User: The surface in question lies on an EthD domain-containing protein from Pseudonocardia, where a 94-residue minibinder covers a patch of helix and neighbouring strand.

Target sequence: MFQLTALYNHPEDPAAFDKHYTEVHAVIAKKIPGLLRYTISHPGPDAEGNKPAHYLVAVLDFPDEATFGAGMSGEHGQAAVADLPNFAGAGVTLLTGPSEEV

Starting binder sequence: SYNLDAQDRKDIRAIVFTLKIAAESADKPGVADMLFGVLLVLFGNLVKKLEKKGLTTDDTARIVKAQLNGDRAMIRILEPVVREVKRRRAAENQ

Structure prediction before any mutation:
């Protein structure tokens, strides 16, 4: 398996972030070819009750790196990346790598 | 700059934002390679659109580069993107 993780920083307007993500961004990203699973999480407070490091964590699973690469460089992958500044202006960290069940 | 509408400015922002992520991900080869492919499409599409407004590929590259504020890592990533888009467009016109 191959996994893309997106760690979104806290936006100035969380309601606007969520609205755009749900209504626009996720709609685009769901169409990326070969996508096996796509989950999002709004992390809860840390052990001390403080605001978590990231506002939203997205995880996208693909069968392999080749399928991931083809999907991301295709029209839907590039459209998803192009959409990021419309809602993720506070920043996003992208992580990719092989993944396995344990 | 001349004749840019709101959508053109959004497209430029997407390219600049992607260059920033690519520069921050230089130590992550999988992310860097993926973003290079995405940049080829984003920049190439902007080039095609701005040609309809009379701008060359070099004009479009200059517009994007102006938004990088001299950031050497982003400029270094942009240069091969521009070169490859120019190569692809020349091949399309044959």
């Amino acid at each position: 398996m191959f996994q893309l993780t997106a760690l979104y920083n806290h936006p100035e307007d969380p309601a606007a972030f969520d609205k755009h993500y749900t209504e626009v961004h996720a709609v685009i990203a769901k169409k990326i070819p070969g996508l096996l699973r796509y989950t999002i999480s709004h992390p809860g407070p840390d052990a001390e009750g403080n605001k978590p490091a990231h506002y939203l964590v997205a995880v996208l699973d693909f069968p392999d790196e080749a399928t991931f690469g083809a999907g991301m460089s295709g029209e839907h992958g590039q459209a998803a990346v192009a959409d990021l500044p419309n809602f993720a202006g506070a920043g996003v960290t992208l992580l990719t790598g092989p993944s396995e069940e344990v | 700059s001349y004749n840019l509408d709101a959508q053109d400015r959004k497209d430029i922002r997407a390219i600049v934002f992607t260059l920033k992520i690519a520069a921050e991900s230089a130590d992550k080869p999988g992310v860097a390679d993926m973003l290079f492919g995405v940049l080829l499409v984003l920049f190439g599409n902007l080039v095609k659109k701005l040609e309809k407004k009379g701008l060359t590929t070099d004009d479009t590259a200059r517009i994007v580069k102006a938004q990088l504020n001299g950031d050497r890592a982003m400029i270094r990533i942009l240069e091969p993107v521009v070169r490859e888009v120019k190569r692809r467009r020349a091949a399309e016109n044959q």

How do they meet?

Expert: Binder helix 1 lies against target V81, A82, L84 and P85 and reaches strand residues V92 and L94. Binder helix 2 runs from the target strand at L94 to T96, past F68 and M72, to Q78 and A82. Much of this surface is nonpolar. All structures and outcomes here are computed, so a mutant's standing against the incumbent, the best design so far, reflects predicted rather than measured binding.

User: What does A14M do to the binder?

Expert: A14M scores far below the starting design. The alanine, in helix 1, rests against target A82, and with methionine the binder cannot be placed reliably. The longer side chain probably lacks room in this arrangement.

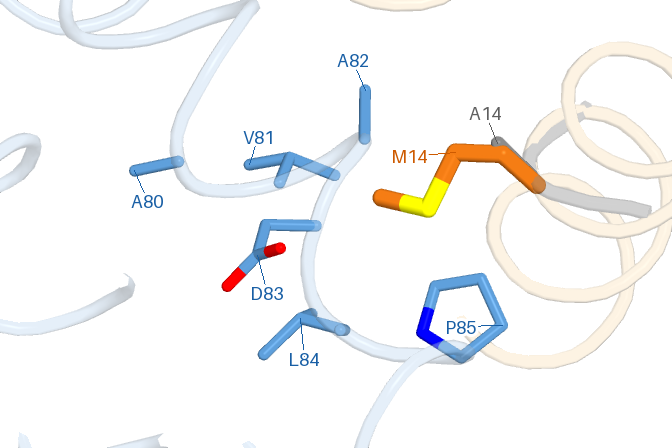
A14M overlaid on the earlier pose near target V81, A82 and P85, with the old side chain gray, the new one orange and target residues blue. Each close-up shows one of several predicted models, with close polar atoms joined by dashes; some don't hold up in repeat predictions, and the text doesn't count them.

User: And V38Y?

Expert: This mutant also scores far below the incumbent. Binder V38, in helix 2, fits against target Q78 and V81. Tyrosine leaves the binding mode uncertain, perhaps because its ring overfills a space suited to valine.

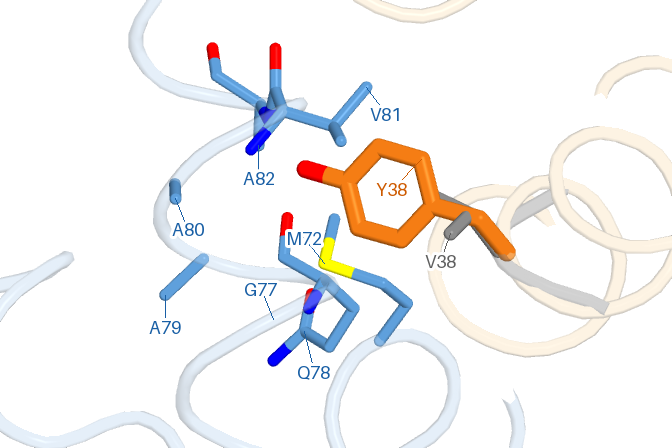
V38Y overlaid on the earlier pose beside target M72, Q78 and V81.

User: How does G30Y fare?

Expert: G30Y scores below the incumbent. The glycine in helix 2 only grazes target T96, whereas tyrosine lies against F2, E65, T96, G97 and P98. However, binder V38 loses target Q78, so the new contacts may cost some fit farther along the helix.

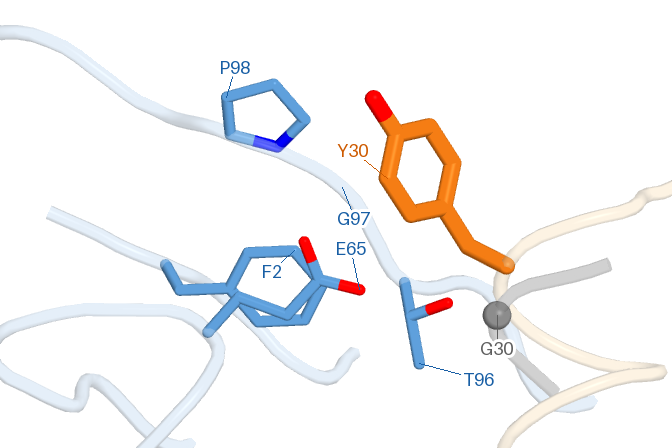
G30Y with target F2, E65, T96 and P98.

User: What about M34R?

Expert: It scores far below the incumbent. Binder M34, in helix 2, nestles against target F68 and M72, and arginine yields no dependable complex. Burying a charge against those nonpolar side chains is likely to be costly.

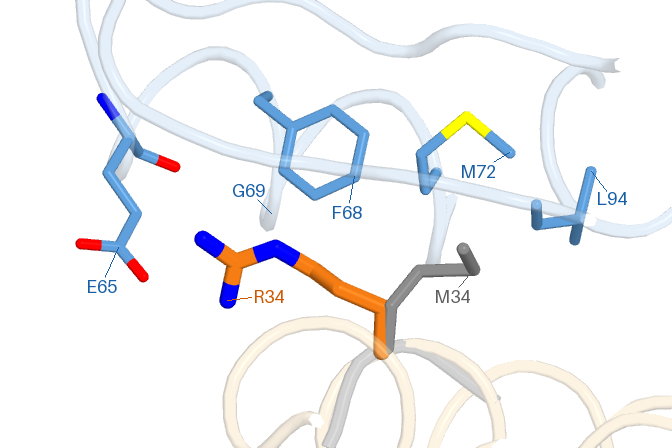
M34R overlaid on the earlier pose near target E65, F68 and M72.

User: What happens with K28Q?

Expert: K28Q scores above the starting design and becomes the incumbent. Lysine, in the loop between the binder's first two helices, leans on target L95, while glutamine only brushes L95 and T96. These lighter contacts do not explain the gain.

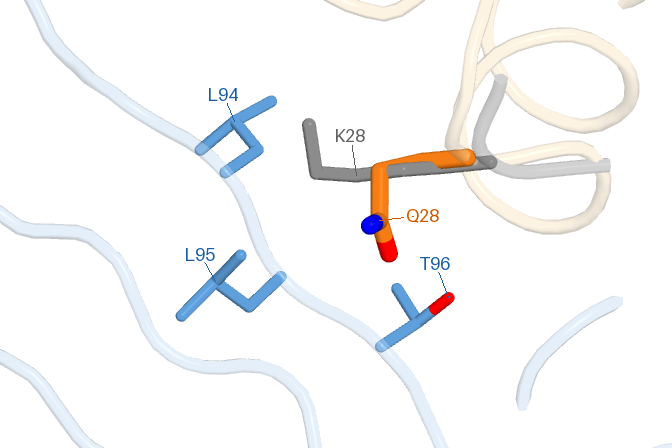
K28Q beside target L94, L95 and T96.

User: And F17I/Q28M?

Expert: The pair scores far below the incumbent. Binder F17, in helix 1, spans target L84, P85, A88 and V92, while Q28 skims the strand. The mutant has no trustworthy placement. Losing the broad aromatic ring is a plausible cause, but the two edits cannot be separated here.

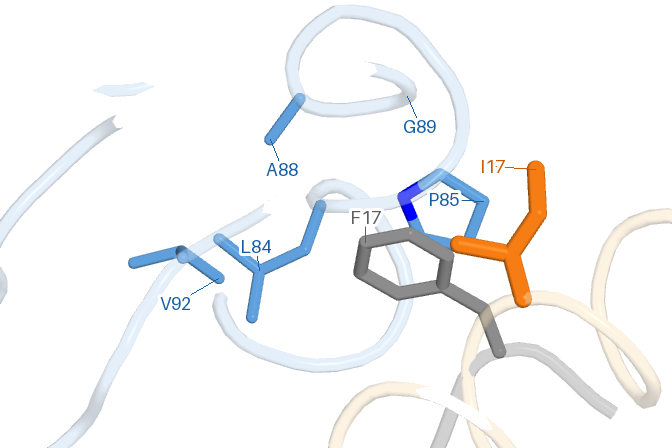
F17I with target L84, P85, A88 and V92.

User: What does F17L do alone?

Expert: F17L scores below the incumbent. Leucine keeps target P85 but gives up L84, A88 and V92, and binder A14 shifts from target A82 to P85. Being nonpolar seems insufficient here without the reach and flat face of the ring.

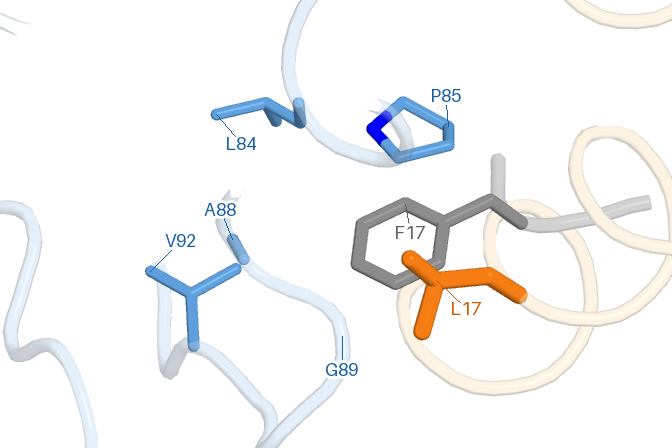
F17L with target L84, P85, A88 and V92.

User: How about A14F?

Expert: That mutant scores far below the incumbent. A rigid ring replaces the methyl group against target A82, and the prediction settles on no convincing arrangement. As with methionine, crowding is a reasonable inference.

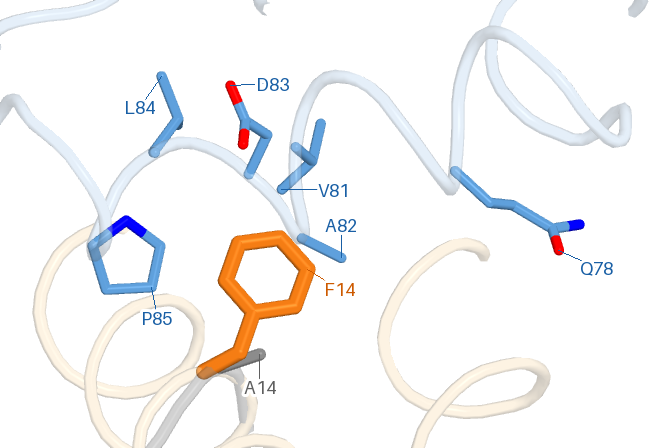
A14F overlaid on the earlier pose near target V81, A82 and P85.

User: What comes of I21W/Q28V?

Expert: Together they score far below the incumbent. Binder I21, in helix 1, sits on target V92 and L94, and Q28 lightly meets L95 and T96. The mutant's contacts are too uncertain to read. Tryptophan may be too bulky against the strand, though the loop valine could also contribute.

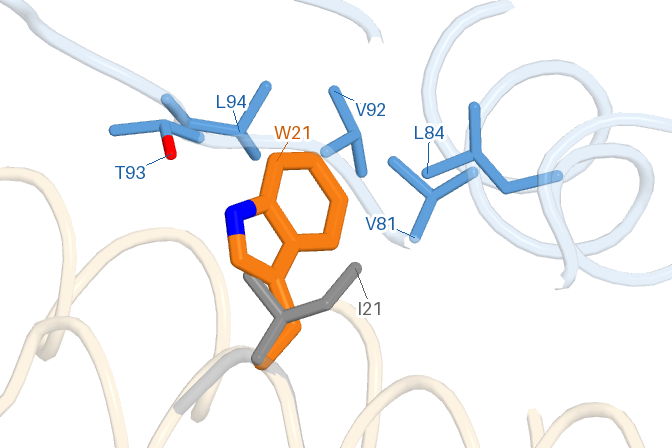
I21W overlaid on the earlier pose near target L84, V92 and L94.

User: And I21F by itself?

Expert: I21F scores far below the incumbent too. Phenylalanine retains target V92 and L94 and adds T93, so lost contacts are not the explanation. An aromatic ring may simply match this part of the strand less well than a branched aliphatic side chain.

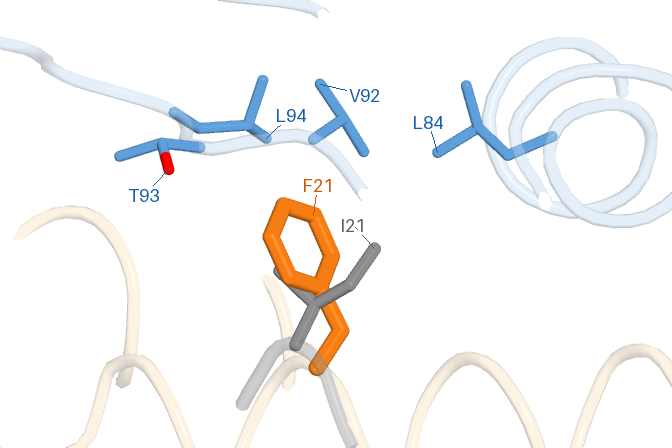
I21F against target V92, T93 and L94.

User: Where does A14W/M34E land?

Expert: It scores far below the incumbent, and no reliable complex emerges. Tryptophan replaces the small residue facing target A82, and glutamate puts a charge where methionine meets target F68 and M72. Either could hurt, although the result fits the suggestion from M34R that charge is unwelcome there.

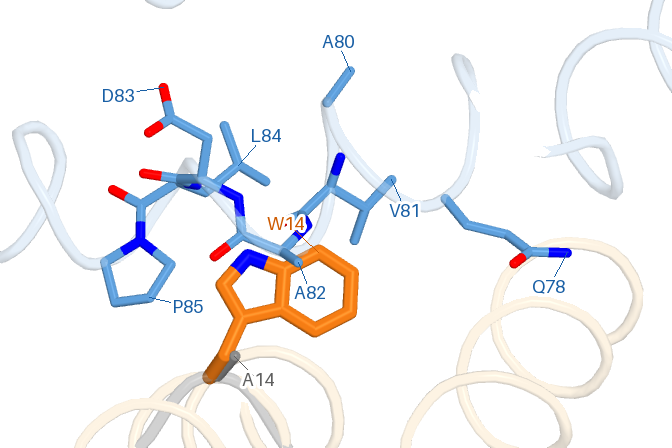
A14W overlaid on the earlier pose near target V81, A82 and P85.

User: What about A14L?

Expert: A14L scores far below the incumbent. Leucine keeps target A82 and adds P85, but binder F17 loses target A88 and binder I21 loses target V92. Binder D33 also comes near target E65, pairing like charges. The extra bulk appears to nudge the binder out of its earlier fit.

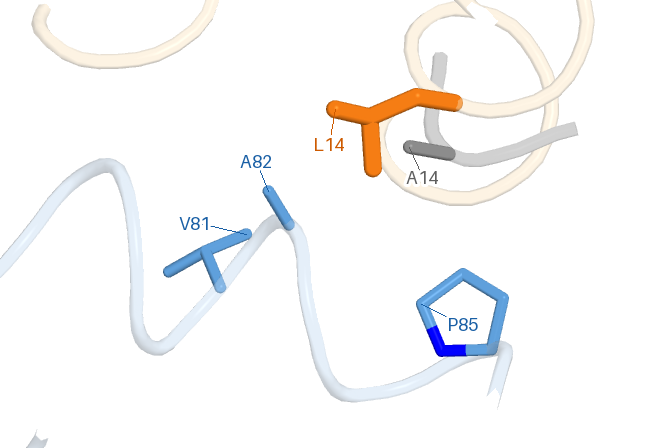
A14L with target V81, A82 and P85.

User: And A14W/T18L?

Expert: This mutant scores about level with the incumbent, which stays in place. Tryptophan hydrogen-bonds to the backbone of target A82 and lies against A82, P85 and N86. Binder position 18, a turn along helix 1, trades target V81 for P85.

Elsewhere, binder F17 gains target G89, and binder S25 and Q28 hydrogen-bond to the target backbone at L94 and T96, respectively. In helix 2, binder V31 loses target L95, M34 loses F68, and V41 loses Q78. A large residue at 14 can therefore be accommodated, at least alongside L18, apparently through a rearrangement whose gains and losses cancel.

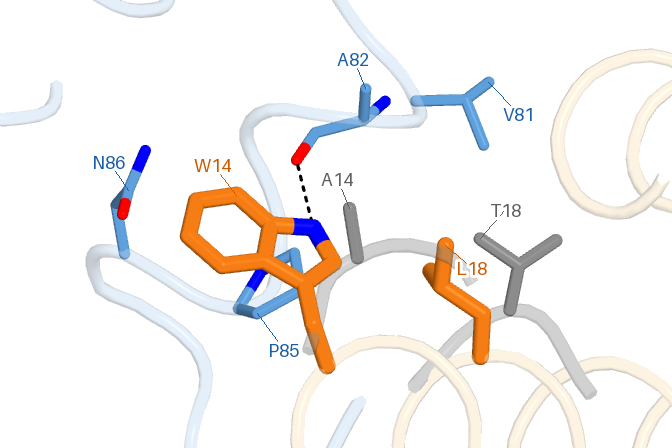
A14W/T18L with target V81, A82, P85 and N86.

User: How does I21L/D33R do?

Expert: It scores above the incumbent, and both edits carry forward alongside Q28. Leucine covers target V92 and L94 just as isoleucine does, while neither aspartate nor arginine at 33, in helix 2, holds a consistent target contact. Binder L42 gains target Q78, and binder F17 loses target A88. Leucine may fit the strand better, or reversing the charge may suit the vicinity of target E65, but neither edit is tested alone.

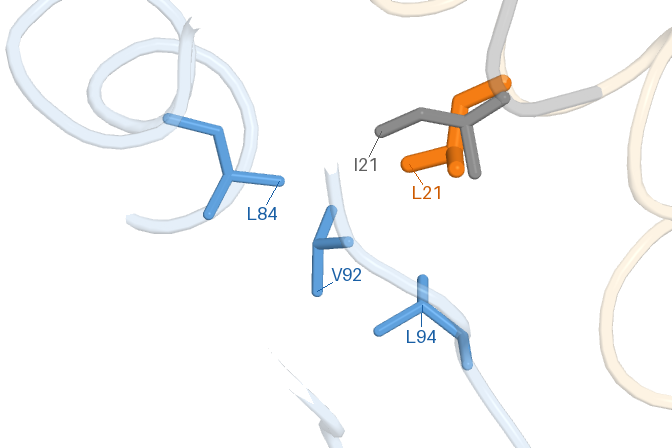
I21L with target L84, V92 and L94.

User: What does Q28K do?

Expert: Q28K scores above the incumbent and is kept, restoring the starting lysine. Glutamine here only skims target L94 and L95, whereas lysine settles against L95, plausibly using the nonpolar stretch of its side chain. Since the earlier comparison favors glutamine, the preference seems to depend on the rest of the binder.

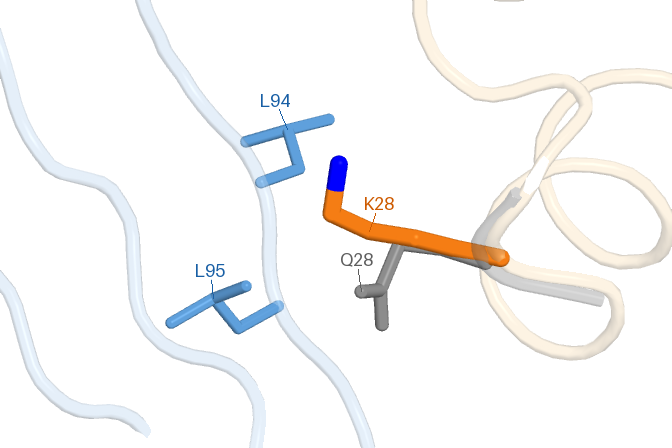
Q28K beside target L94 and L95.

User: And L35V/L42V?

Expert: The mutant scores far below the incumbent. In helix 2, binder L35 lightly meets target V81 and L94, and L42 rests on target Q78. Neither valine keeps a lasting contact, and binder L21 loses target V92. The shorter side chains may not reach, and valine also favors helices less than leucine does. Each edit's share is unknown.

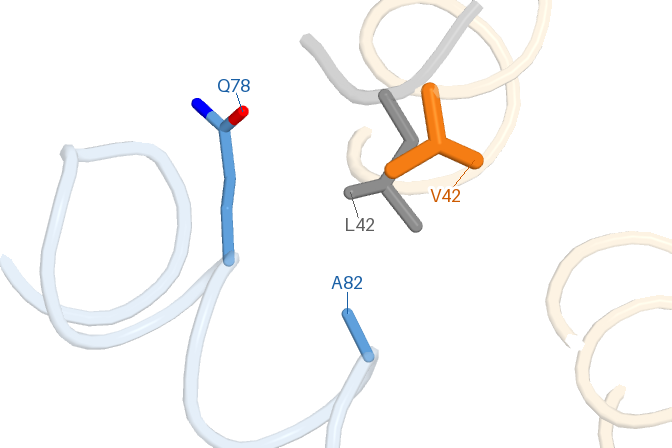
L42V with target Q78 and A82.

User: What about K28V/L42S?

Expert: K28V/L42S scores far below the incumbent. Valine exchanges lysine's contact with target L95 for a glancing one with L94, and serine hardly reaches target Q78. The backbones of binder V31 and V38 gain hydrogen bonds to target T96 and Q78, respectively, but these apparently cannot make up for the lost side-chain packing. Either edit could be responsible.

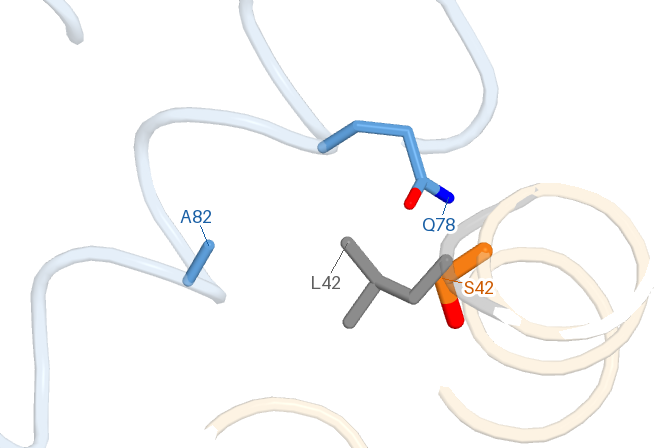
L42S with target Q78 and A82.

User: How does V41G fare?

Expert: V41G scores above the incumbent and replaces it. Valine in helix 2 presses against target Q78, while glycine makes only faint contact. Binder V38 also loses Q78, but binder N45 now hydrogen-bonds to it. Removing the valine may give the target's glutamine room to meet a polar partner.

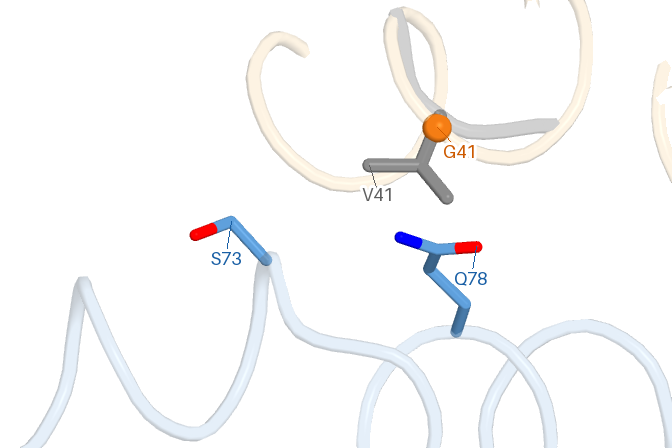
V41G with target S73 and Q78.

User: Which design is best overall?

Expert: The design carrying I21L/D33R/V41G, with lysine back at 28, scores far above the start and has a confidently predicted interface.

Its sequence: SYNLDAQDRKDIRAIVFTLKLAAESADKPGVARMLFGVLLGLFGNLVKKLEKKGLTTDDTARIVKAQLNGDRAMIRILEPVVREVKRRRAAENQ

In this complex, binder R33 forms a salt bridge with target E65, a contact not seen consistently when the arginine first enters. Binder V38 lies against target M72 and V81, and binder L42 against target Q78 and A82.

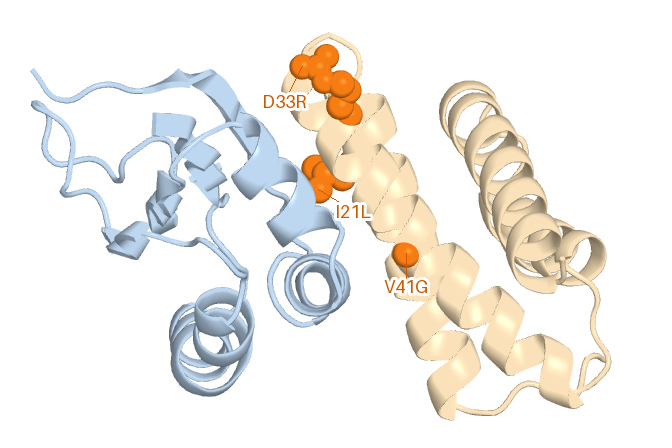
The whole final complex, with the target pale blue, the binder pale orange and the changes I21L/D33R/V41G as orange spheres.

User: What does this target want from a binder?

Expert: The predictions favor a closely fitted nonpolar core. On binder helix 1, that means alanine at 14 against target A82, phenylalanine at 17 over L84 and P85, and an aliphatic residue such as leucine at 21 on V92 and L94, with binder T18 meeting target V81. On helix 2, they favor keeping valine at 31 on the target strand, methionine at 34 against F68 and M72, a compact valine at 38, and the leucines at 35 and 42, though those leucines are varied only in paired edits.

Around that core, the favored design pairs binder R33 with target E65 and binder N45 with target Q78, with glycine at 41. Lysine at 28 suits target L95 in this setting.

The predictions disfavor charge at binder position 34, aromatic rings at 21, tyrosine at 30 or 38, and losing the ring at 17. Bulk at 14 is also best avoided, since it only breaks even as tryptophan paired with T18L.